# Fitting a nanobody to an alanine-rich helical surface

The starting design was a nanobody (VHH) modelled against a helical face of 4a-hydroxytetrahydrobiopterin dehydratase from Bacteroidota. None of the binders described here was made or tested, and all structures and binding effects are predictions.

Target sequence: MAGNNRNHLWDHKETRLERTFVLPSFQASLDFVAAVGAIAEACNHHPFIAIDYRTVVLYSTTHDEGNVVTDLDHELAQKIDAAFAAVD

Starting nanobody: QVQLVESGGGLVQAGGSLRLSCTASGYEYTPSYEAWYRQAPGKERELVAAIFSNGFTFYADSVKGRFTISRDNTKNTVSLQMDSLKPEDTAVYYCNAYRLDRPRRKSTDFWGQGTQVTVSS

Predicted complex (target, then binder):
């Protein structure tokens, strides 16, 4: 997708990236969050994570830079999207 | 400068096996994340498997039970054992490594050039 390829599935707010994921079951939500956790540890950059049954909500921001979106947030989002696509 | 070199691709009959290897050079540090992606003609590149420095592994649903990712830290090599291959596994396979420079708080994704895997019916 030309012109909007950087994390276009995420909502780009003033201070953060947001995305909501819907999984086929609660167990699938837990498995997805385990992958998100592993990715966050690998990036040393951690999102807000909320699980509501089959729905997972993620927010990402860079606190050290005054709660703005940085390359760290975009890299995290790209890896999370790749993991979700692999199990969606 | 970091370079990732893939090997082990080729042509194989359905039901066969291949083992892909990716060897990194130029690192002083072990990557925190290593993965295999693949891209078939006309499709987007997709994550196939990942291995994390803490030993956690992740697999795409389409390959679970058939593919195994592993790392040999002494050889700085990540491998993908691909068993029970299907024609839909035909793609270019790319090695990916993600490195954090902890003293400088920087990150870099590295990609290999890719190796072709072709699975005939």

Residues are numbered sequentially along each chain, not by an antibody scheme.

The nanobody's CDR2 loop laid aromatic rings over a surface rich in alanine. Phe52 covered target Ala38, Ile39 and Ala42, Phe56 covered Ala34, Ala35 and Ala38, and Phe58 spanned Ala35, Ala83, Ala86 and Val87. Framework residues Tyr37, Leu47, Ala60 and Asp61 lay along the target's Ala82 to Val87 stretch, while Ser32 of CDR1 met target Ala42.

CDR3 faced a more polar patch. Its Tyr98 and Leu100 rested on target Cys43, Tyr98 and Ser107 hydrogen-bonded to target Glu75, and Asp109 formed a salt bridge with target Lys79.

Each round made one edit to the template, meaning the best design up to that point.

## Round 1: Ser32 to Asp

Changing Ser32 to Asp in CDR1 had a strongly negative predicted effect. The serine had sat against target Ala42 and hydrogen-bonded to its backbone, whereas the variant could not be placed reliably. Aspartate normally cannot donate a side-chain hydrogen bond, and its charge may be costly to bury here. The starting design remained the template.

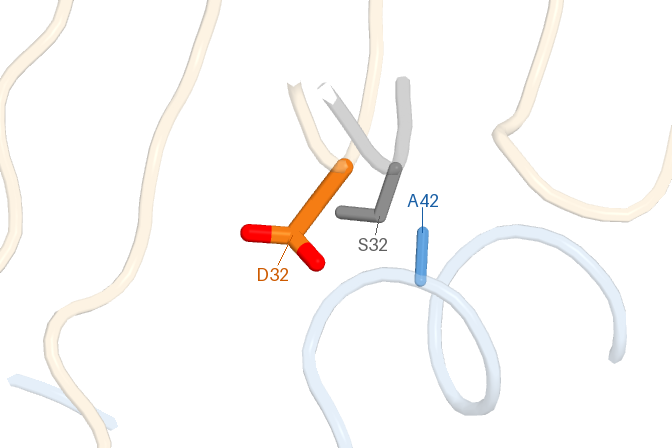
Ser32 to Asp beside target Ala42, with the old side chain in gray, the new one in orange and the target in blue. Each close-up shows one of several predicted models, with close polar atoms joined by dashes; the text goes by what most predictions agree on, which may be fewer bonds.

## Round 2: Ser32 to Tyr

With Ser32 changed to Tyr, the nanobody was predicted to bind far worse. Serine's close approach to target Ala42 gave way to an uncertain binding position. Tyrosine keeps a hydroxyl but carries it on a large ring, so a lack of room is a plausible cause.

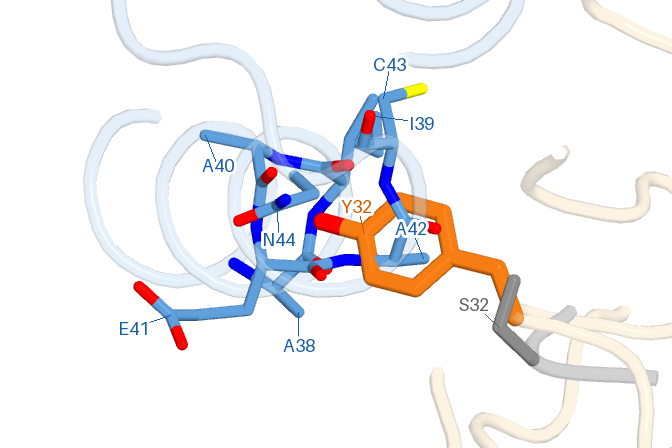
Ser32 to Tyr, with the variant laid onto the template's pose beside target residues Ala38 through Asn44.

## Round 3: Tyr33 to Phe

The calculation heavily disfavored Tyr33 to Phe, one position further along CDR1. Tyr33 had only grazed target Ala42 and Lys79, yet removing its hydroxyl left no dependable model of the complex. A polar tip may be useful near the lysine, but such faint contacts do not explain so large a loss.

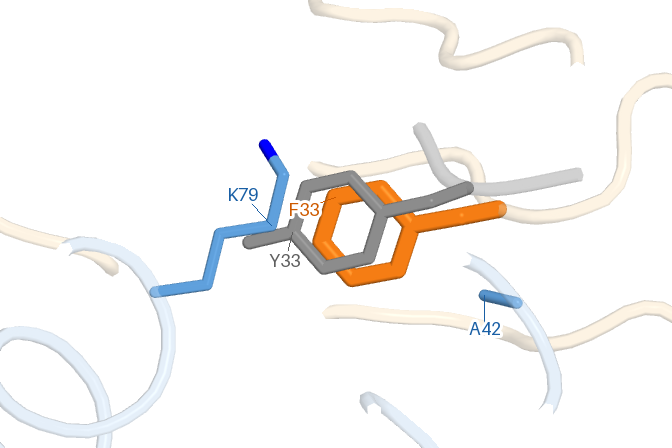
Tyr33 to Phe, shown with target Ala42 and Lys79.

## Round 4: Tyr98 to Phe

The modelled interface deteriorated sharply when Tyr98 in CDR3 became Phe. The tyrosine had pressed against target Cys43 and Lys79 while hydrogen-bonding to Glu75, and the variant found no convincing placement. Phenylalanine retains the ring and lacks only the hydroxyl, which suggests that the bond to Glu75 helped anchor the loop.

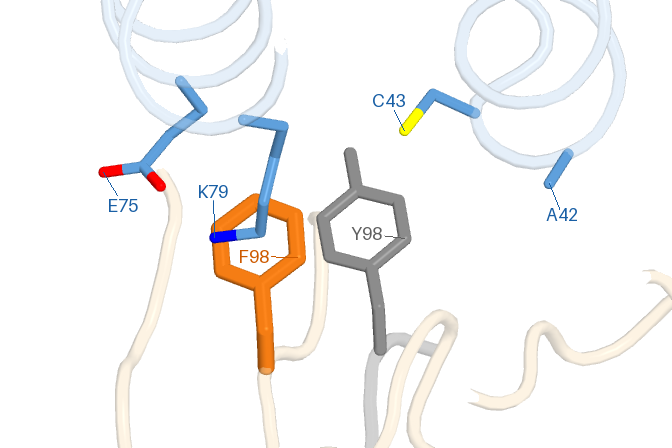
Tyr98 to Phe among target Ala42, Cys43, Glu75 and Lys79.

## Round 5: Phe58 to Pro

Phe58 to Pro, in CDR2, made the modelled interaction much weaker. The ring had bridged target Ala35 and the Ala83, Ala86 and Val87 patch, and without it the nanobody's position was uncertain. Proline cannot cover the same area, and it may also have distorted the local backbone.

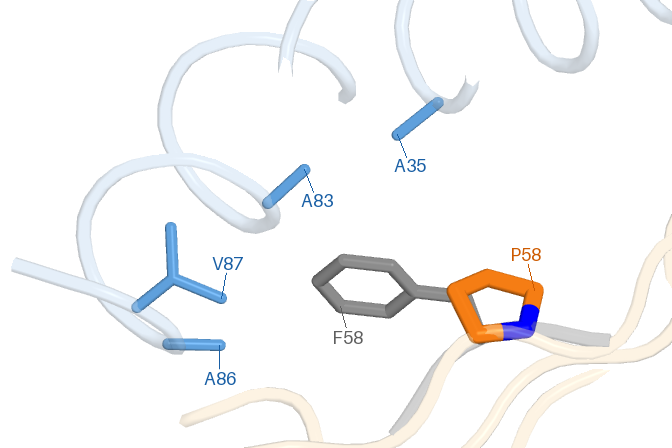
Phe58 to Pro, with the variant overlaid on the template's pose near target Ala35, Ala83, Ala86 and Val87.

## Round 6: Tyr59 to Leu

For Tyr59 to Leu, also in CDR2, the predicted effect was large and negative. Tyrosine had just brushed target Val87, and leucine made no lasting contact, although binder Tyr33 now leaned on target Lys79. These small shifts do not account for the result. Tyr59 might instead support the nanobody's own structure next to Phe58.

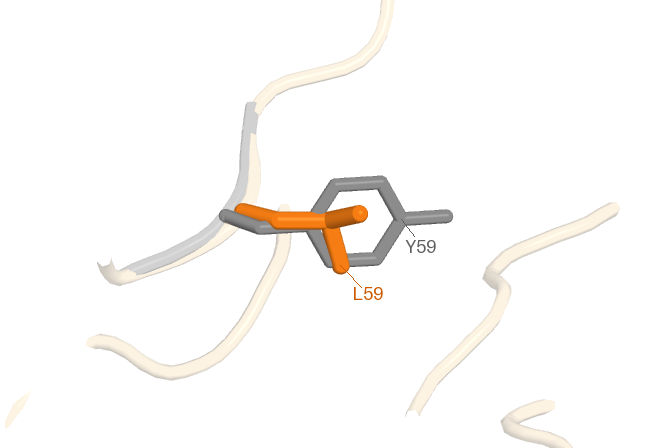
Tyr59 to Leu, with no target residue near enough to be drawn.

## Round 7: Arg105 to Asp

The variant carrying Arg105 to Asp in CDR3 was predicted to bind much worse. The arginine had no persistent partner on the target, yet reversing its charge left the complex poorly defined. No lost contact explains this, though repulsion from acidic target residues such as Asp64 could, since charges act at a distance.

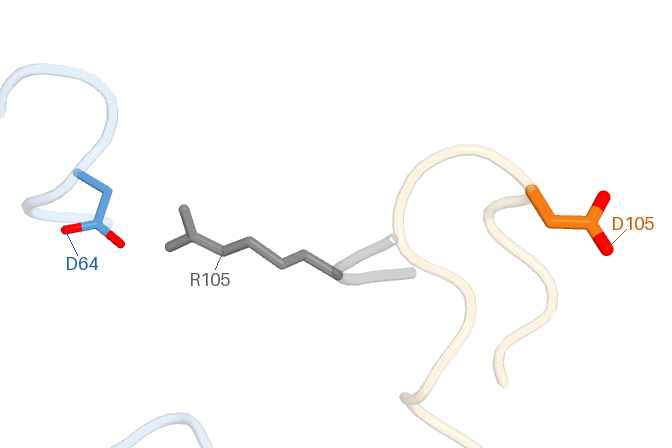
Arg105 to Asp, with the variant placed on the template's pose and target Asp64 drawn.

## Round 8: Ser32 to Pro

Ser32 to Pro was strongly disfavored by the calculation. Where serine had fitted against target Ala42, the variant gave no trustworthy arrangement. Proline removes the hydroxyl and restricts the backbone, either of which could have upset CDR1. The template was still the starting design.

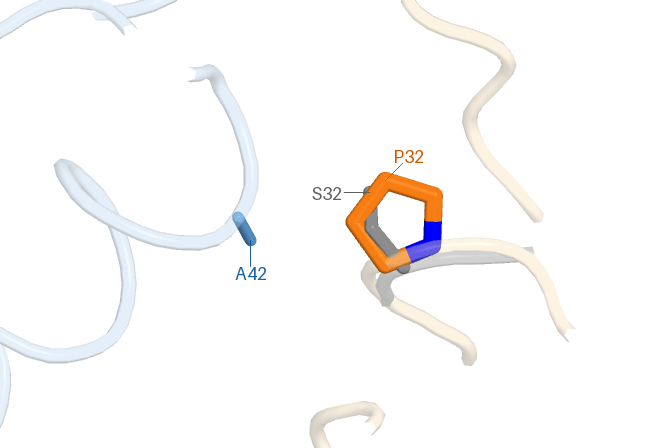
Ser32 to Pro, with the variant superimposed on the template's pose at target Ala42.

## Round 9: Leu100 to Val

The modelled interface improved when Leu100 in CDR3 became Val. Leucine had touched target Cys43 and Asn44, while the shorter valine kept only Cys43. The contacts therefore do not explain the gain, although a side chain that branches close to the backbone may have suited the loop's shape. Val100 entered the template.

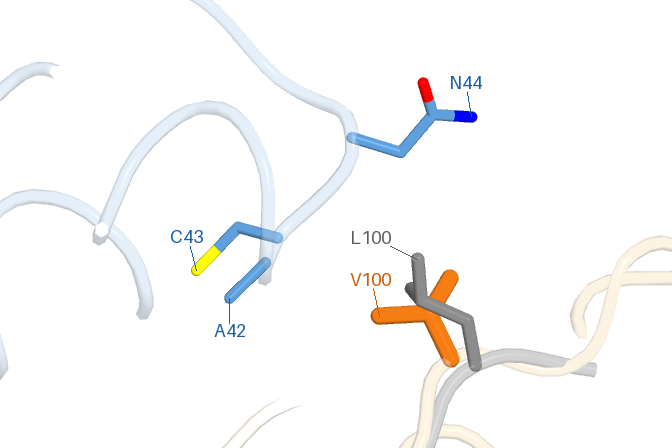
Leu100 to Val next to target Ala42, Cys43 and Asn44.

## Round 10: Ser32 to Asp

Ser32 to Asp, now on the Val100 template, made the modelled interaction far weaker. This time the aspartate could be seen resting on target Ala42, but without serine's hydrogen bond to the backbone. Together with the tyrosine and proline results, this suggests that the site suits a small, neutral residue that leaves the loop unconstrained. Ser32 stayed.

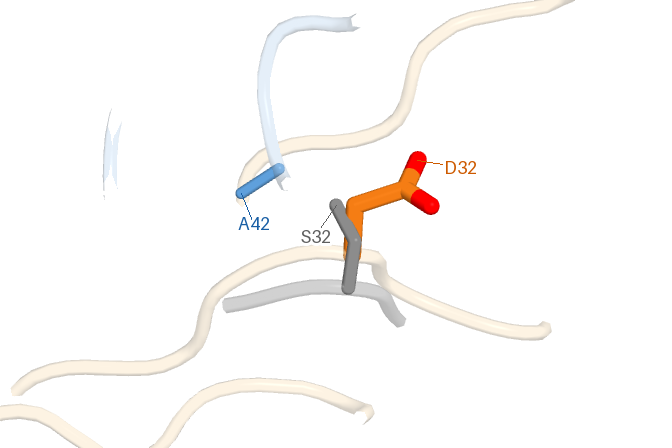
Ser32 to Asp, shown with target Ala42.

## Round 11: Phe58 to Arg

Changing Phe58 to Arg caused the modelled interface to deteriorate severely. The ring's fit over target Ala35, Ala83, Ala86 and Val87 was replaced by no reliable binding position. Those nonpolar side chains offer nothing to balance a positive charge, which probably made arginine a poor match.

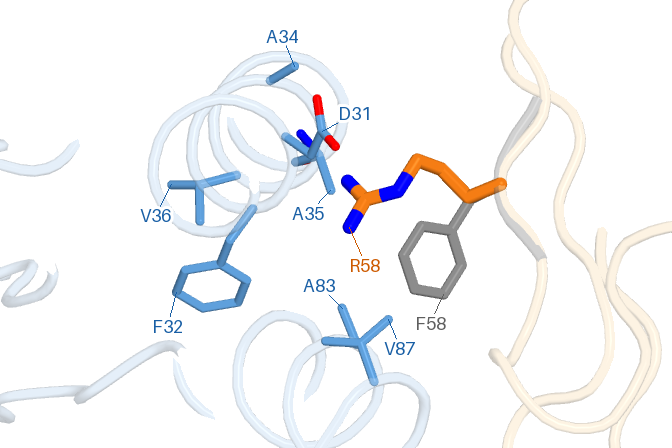
Phe58 to Arg, with the variant laid onto the template's pose among target residues including Asp31, Ala35, Ala83 and Val87.

## Round 12: Ser107 to Gly

Ser107 to Gly in CDR3 had a positive predicted effect. In this template the serine only skimmed target Glu75, its hydrogen-bond partner at the start, and glycine did the same. The difference appeared in CDR1, where binder Tyr33 settled against target Ala42 and Lys79 and hydrogen-bonded to the lysine.

Glycine's small size and backbone freedom may have let the nanobody seat itself more closely, so that an edit in one loop helped another. Gly107 joined Val100 in the template.

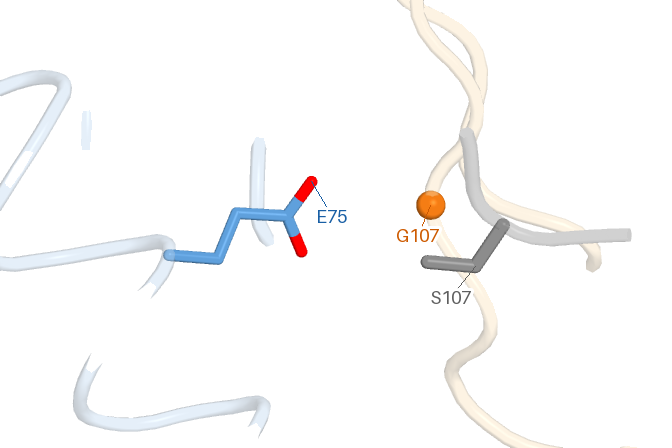
Ser107 to Gly near target Glu75.

## Round 13: Val100 to Phe

With Val100 changed to Phe, the nanobody was predicted to bind better. Valine had reached only target Cys43, whereas the ring also lay against Asn44 and Leu72. Size alone is an unlikely explanation, because valine had been favored over the larger leucine. The benefit more probably came from reaching hydrophobic Leu72, which neither earlier residue had done. The template now carried Phe100 and Gly107.

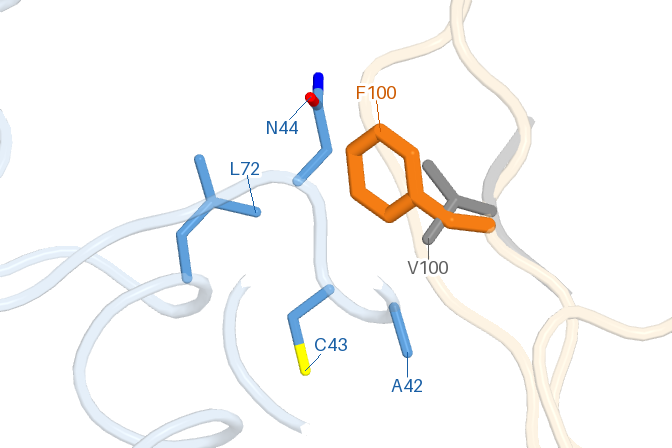
Val100 to Phe with target Ala42, Cys43, Asn44 and Leu72.

## Round 14: Phe58 to Asn

The calculation disfavored Phe58 to Asn by a wide margin. The nanobody adopted a different pose, in which residue 58 left target Ala35, Ala83, Ala86 and Val87 and made only glancing contact with His8 and Gln78. A small polar amide seems unable to hold CDR2 on the nonpolar patch, and the edit was dropped.

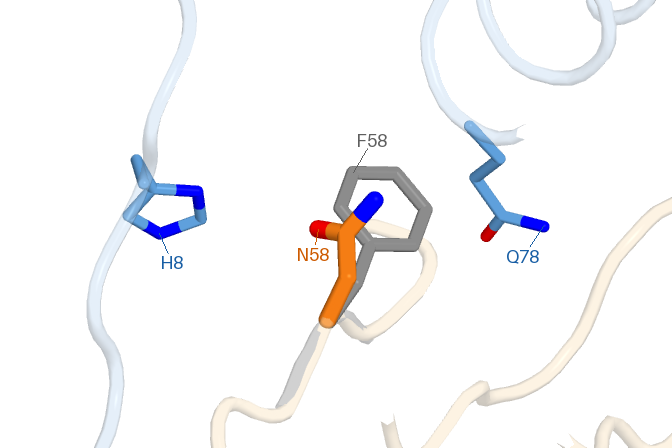
Phe58 to Asn, with the template laid onto the variant's pose near target His8 and Gln78.

## Round 15: Phe58 to Tyr

Phe58 to Tyr weakened the modelled interaction, though less drastically than the other edits at this position. Tyrosine stayed on target Ala35 and Ala83 and added a hydrogen bond to the Ala83 backbone, but it lost Ala86 and Val87. The new bond apparently did not repay the lost nonpolar contact, so Phe58 was kept.

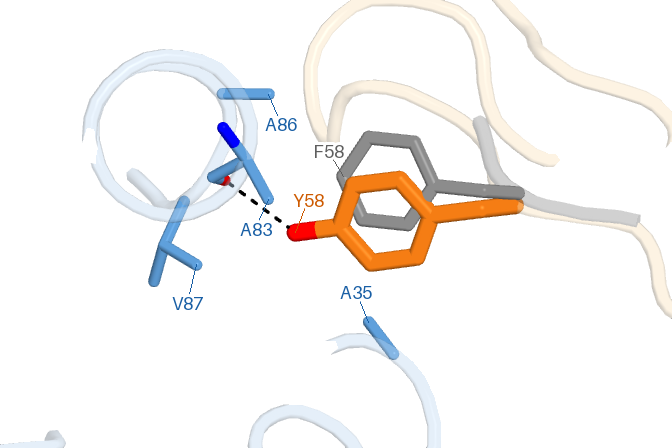
Phe58 to Tyr, shown with target Ala35, Ala83, Ala86 and Val87.

## Round 16: Gly107 to Pro

The predicted effect of Gly107 to Pro was strongly negative. Proline made more contact locally, resting on target Leu72 and Glu75 where glycine had scarcely met Glu75. However, binder Tyr33 lost its hold on target Ala42 and Lys79, including the hydrogen bond. This mirrored round 12 and suggests that bulk or stiffness at position 107 keeps CDR1 from settling. Gly107 was retained.

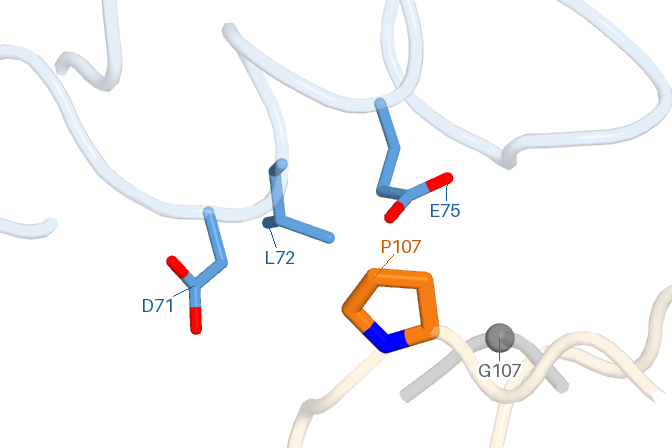
Gly107 to Pro beside target Asp71, Leu72 and Glu75.

## The final design

The best design combined Leu100 to Phe, reached by way of valine, with Ser107 to Gly. It was predicted to bind far better than the starting nanobody, and its interface was modelled with confidence.

Final nanobody: QVQLVESGGGLVQAGGSLRLSCTASGYEYTPSYEAWYRQAPGKERELVAAIFSNGFTFYADSVKGRFTISRDNTKNTVSLQMDSLKPEDTAVYYCNAYRFDRPRRKGTDFWGQGTQVTVSS

The CDR2 phenylalanines kept their original partners, and Ser32 still lay against target Ala42, though without its initial hydrogen bond. In CDR3, Arg102 now hydrogen-bonded to target Asn44, and Arg105 formed salt bridges with target Asp64 and Glu65, consistent with the cost of reversing its charge. Binder Asp109 kept its salt bridge to target Lys79 but sat close to the similarly charged Glu75.

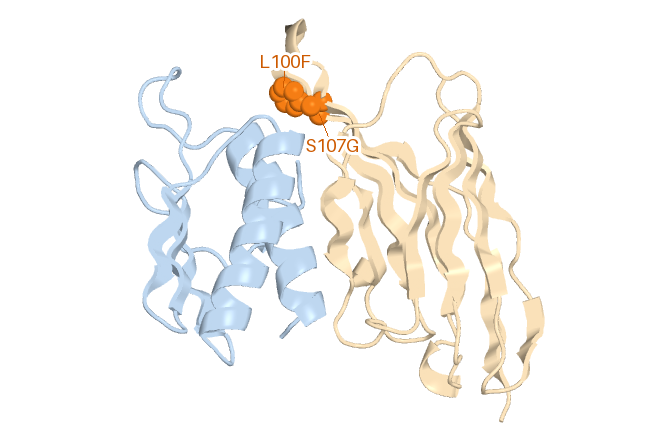
The final complex, with the target in pale blue, the nanobody in pale orange and the side chains that differ from the start as orange spheres.

## What this target wants from a binder

The predictions favor nonpolar rings over the alanine-rich helices, supplied here by binder Phe52, Phe56 and Phe58. Of these, only position 58 was varied, and phenylalanine was preferred even to tyrosine. They also favor phenylalanine at binder position 100, where it extends from target Cys43 to Leu72.

Around the target's charged residues, the calculations prefer polar partners. These include the hydroxyls of binder Tyr98 and Tyr33 for target Glu75 and Lys79, and the positive Arg105 for target Asp64 and Glu65. Small residues are favored at binder positions 32 and 107, where serine and glycine appear to let the loops settle.

The predictions argue against proline at binder positions 32, 58 and 107, negative charge at 32 or 105, a bulky ring at 32, and polar or charged side chains at 58. They also favor keeping Tyr59 over leucine, even though it had little direct contact with the target.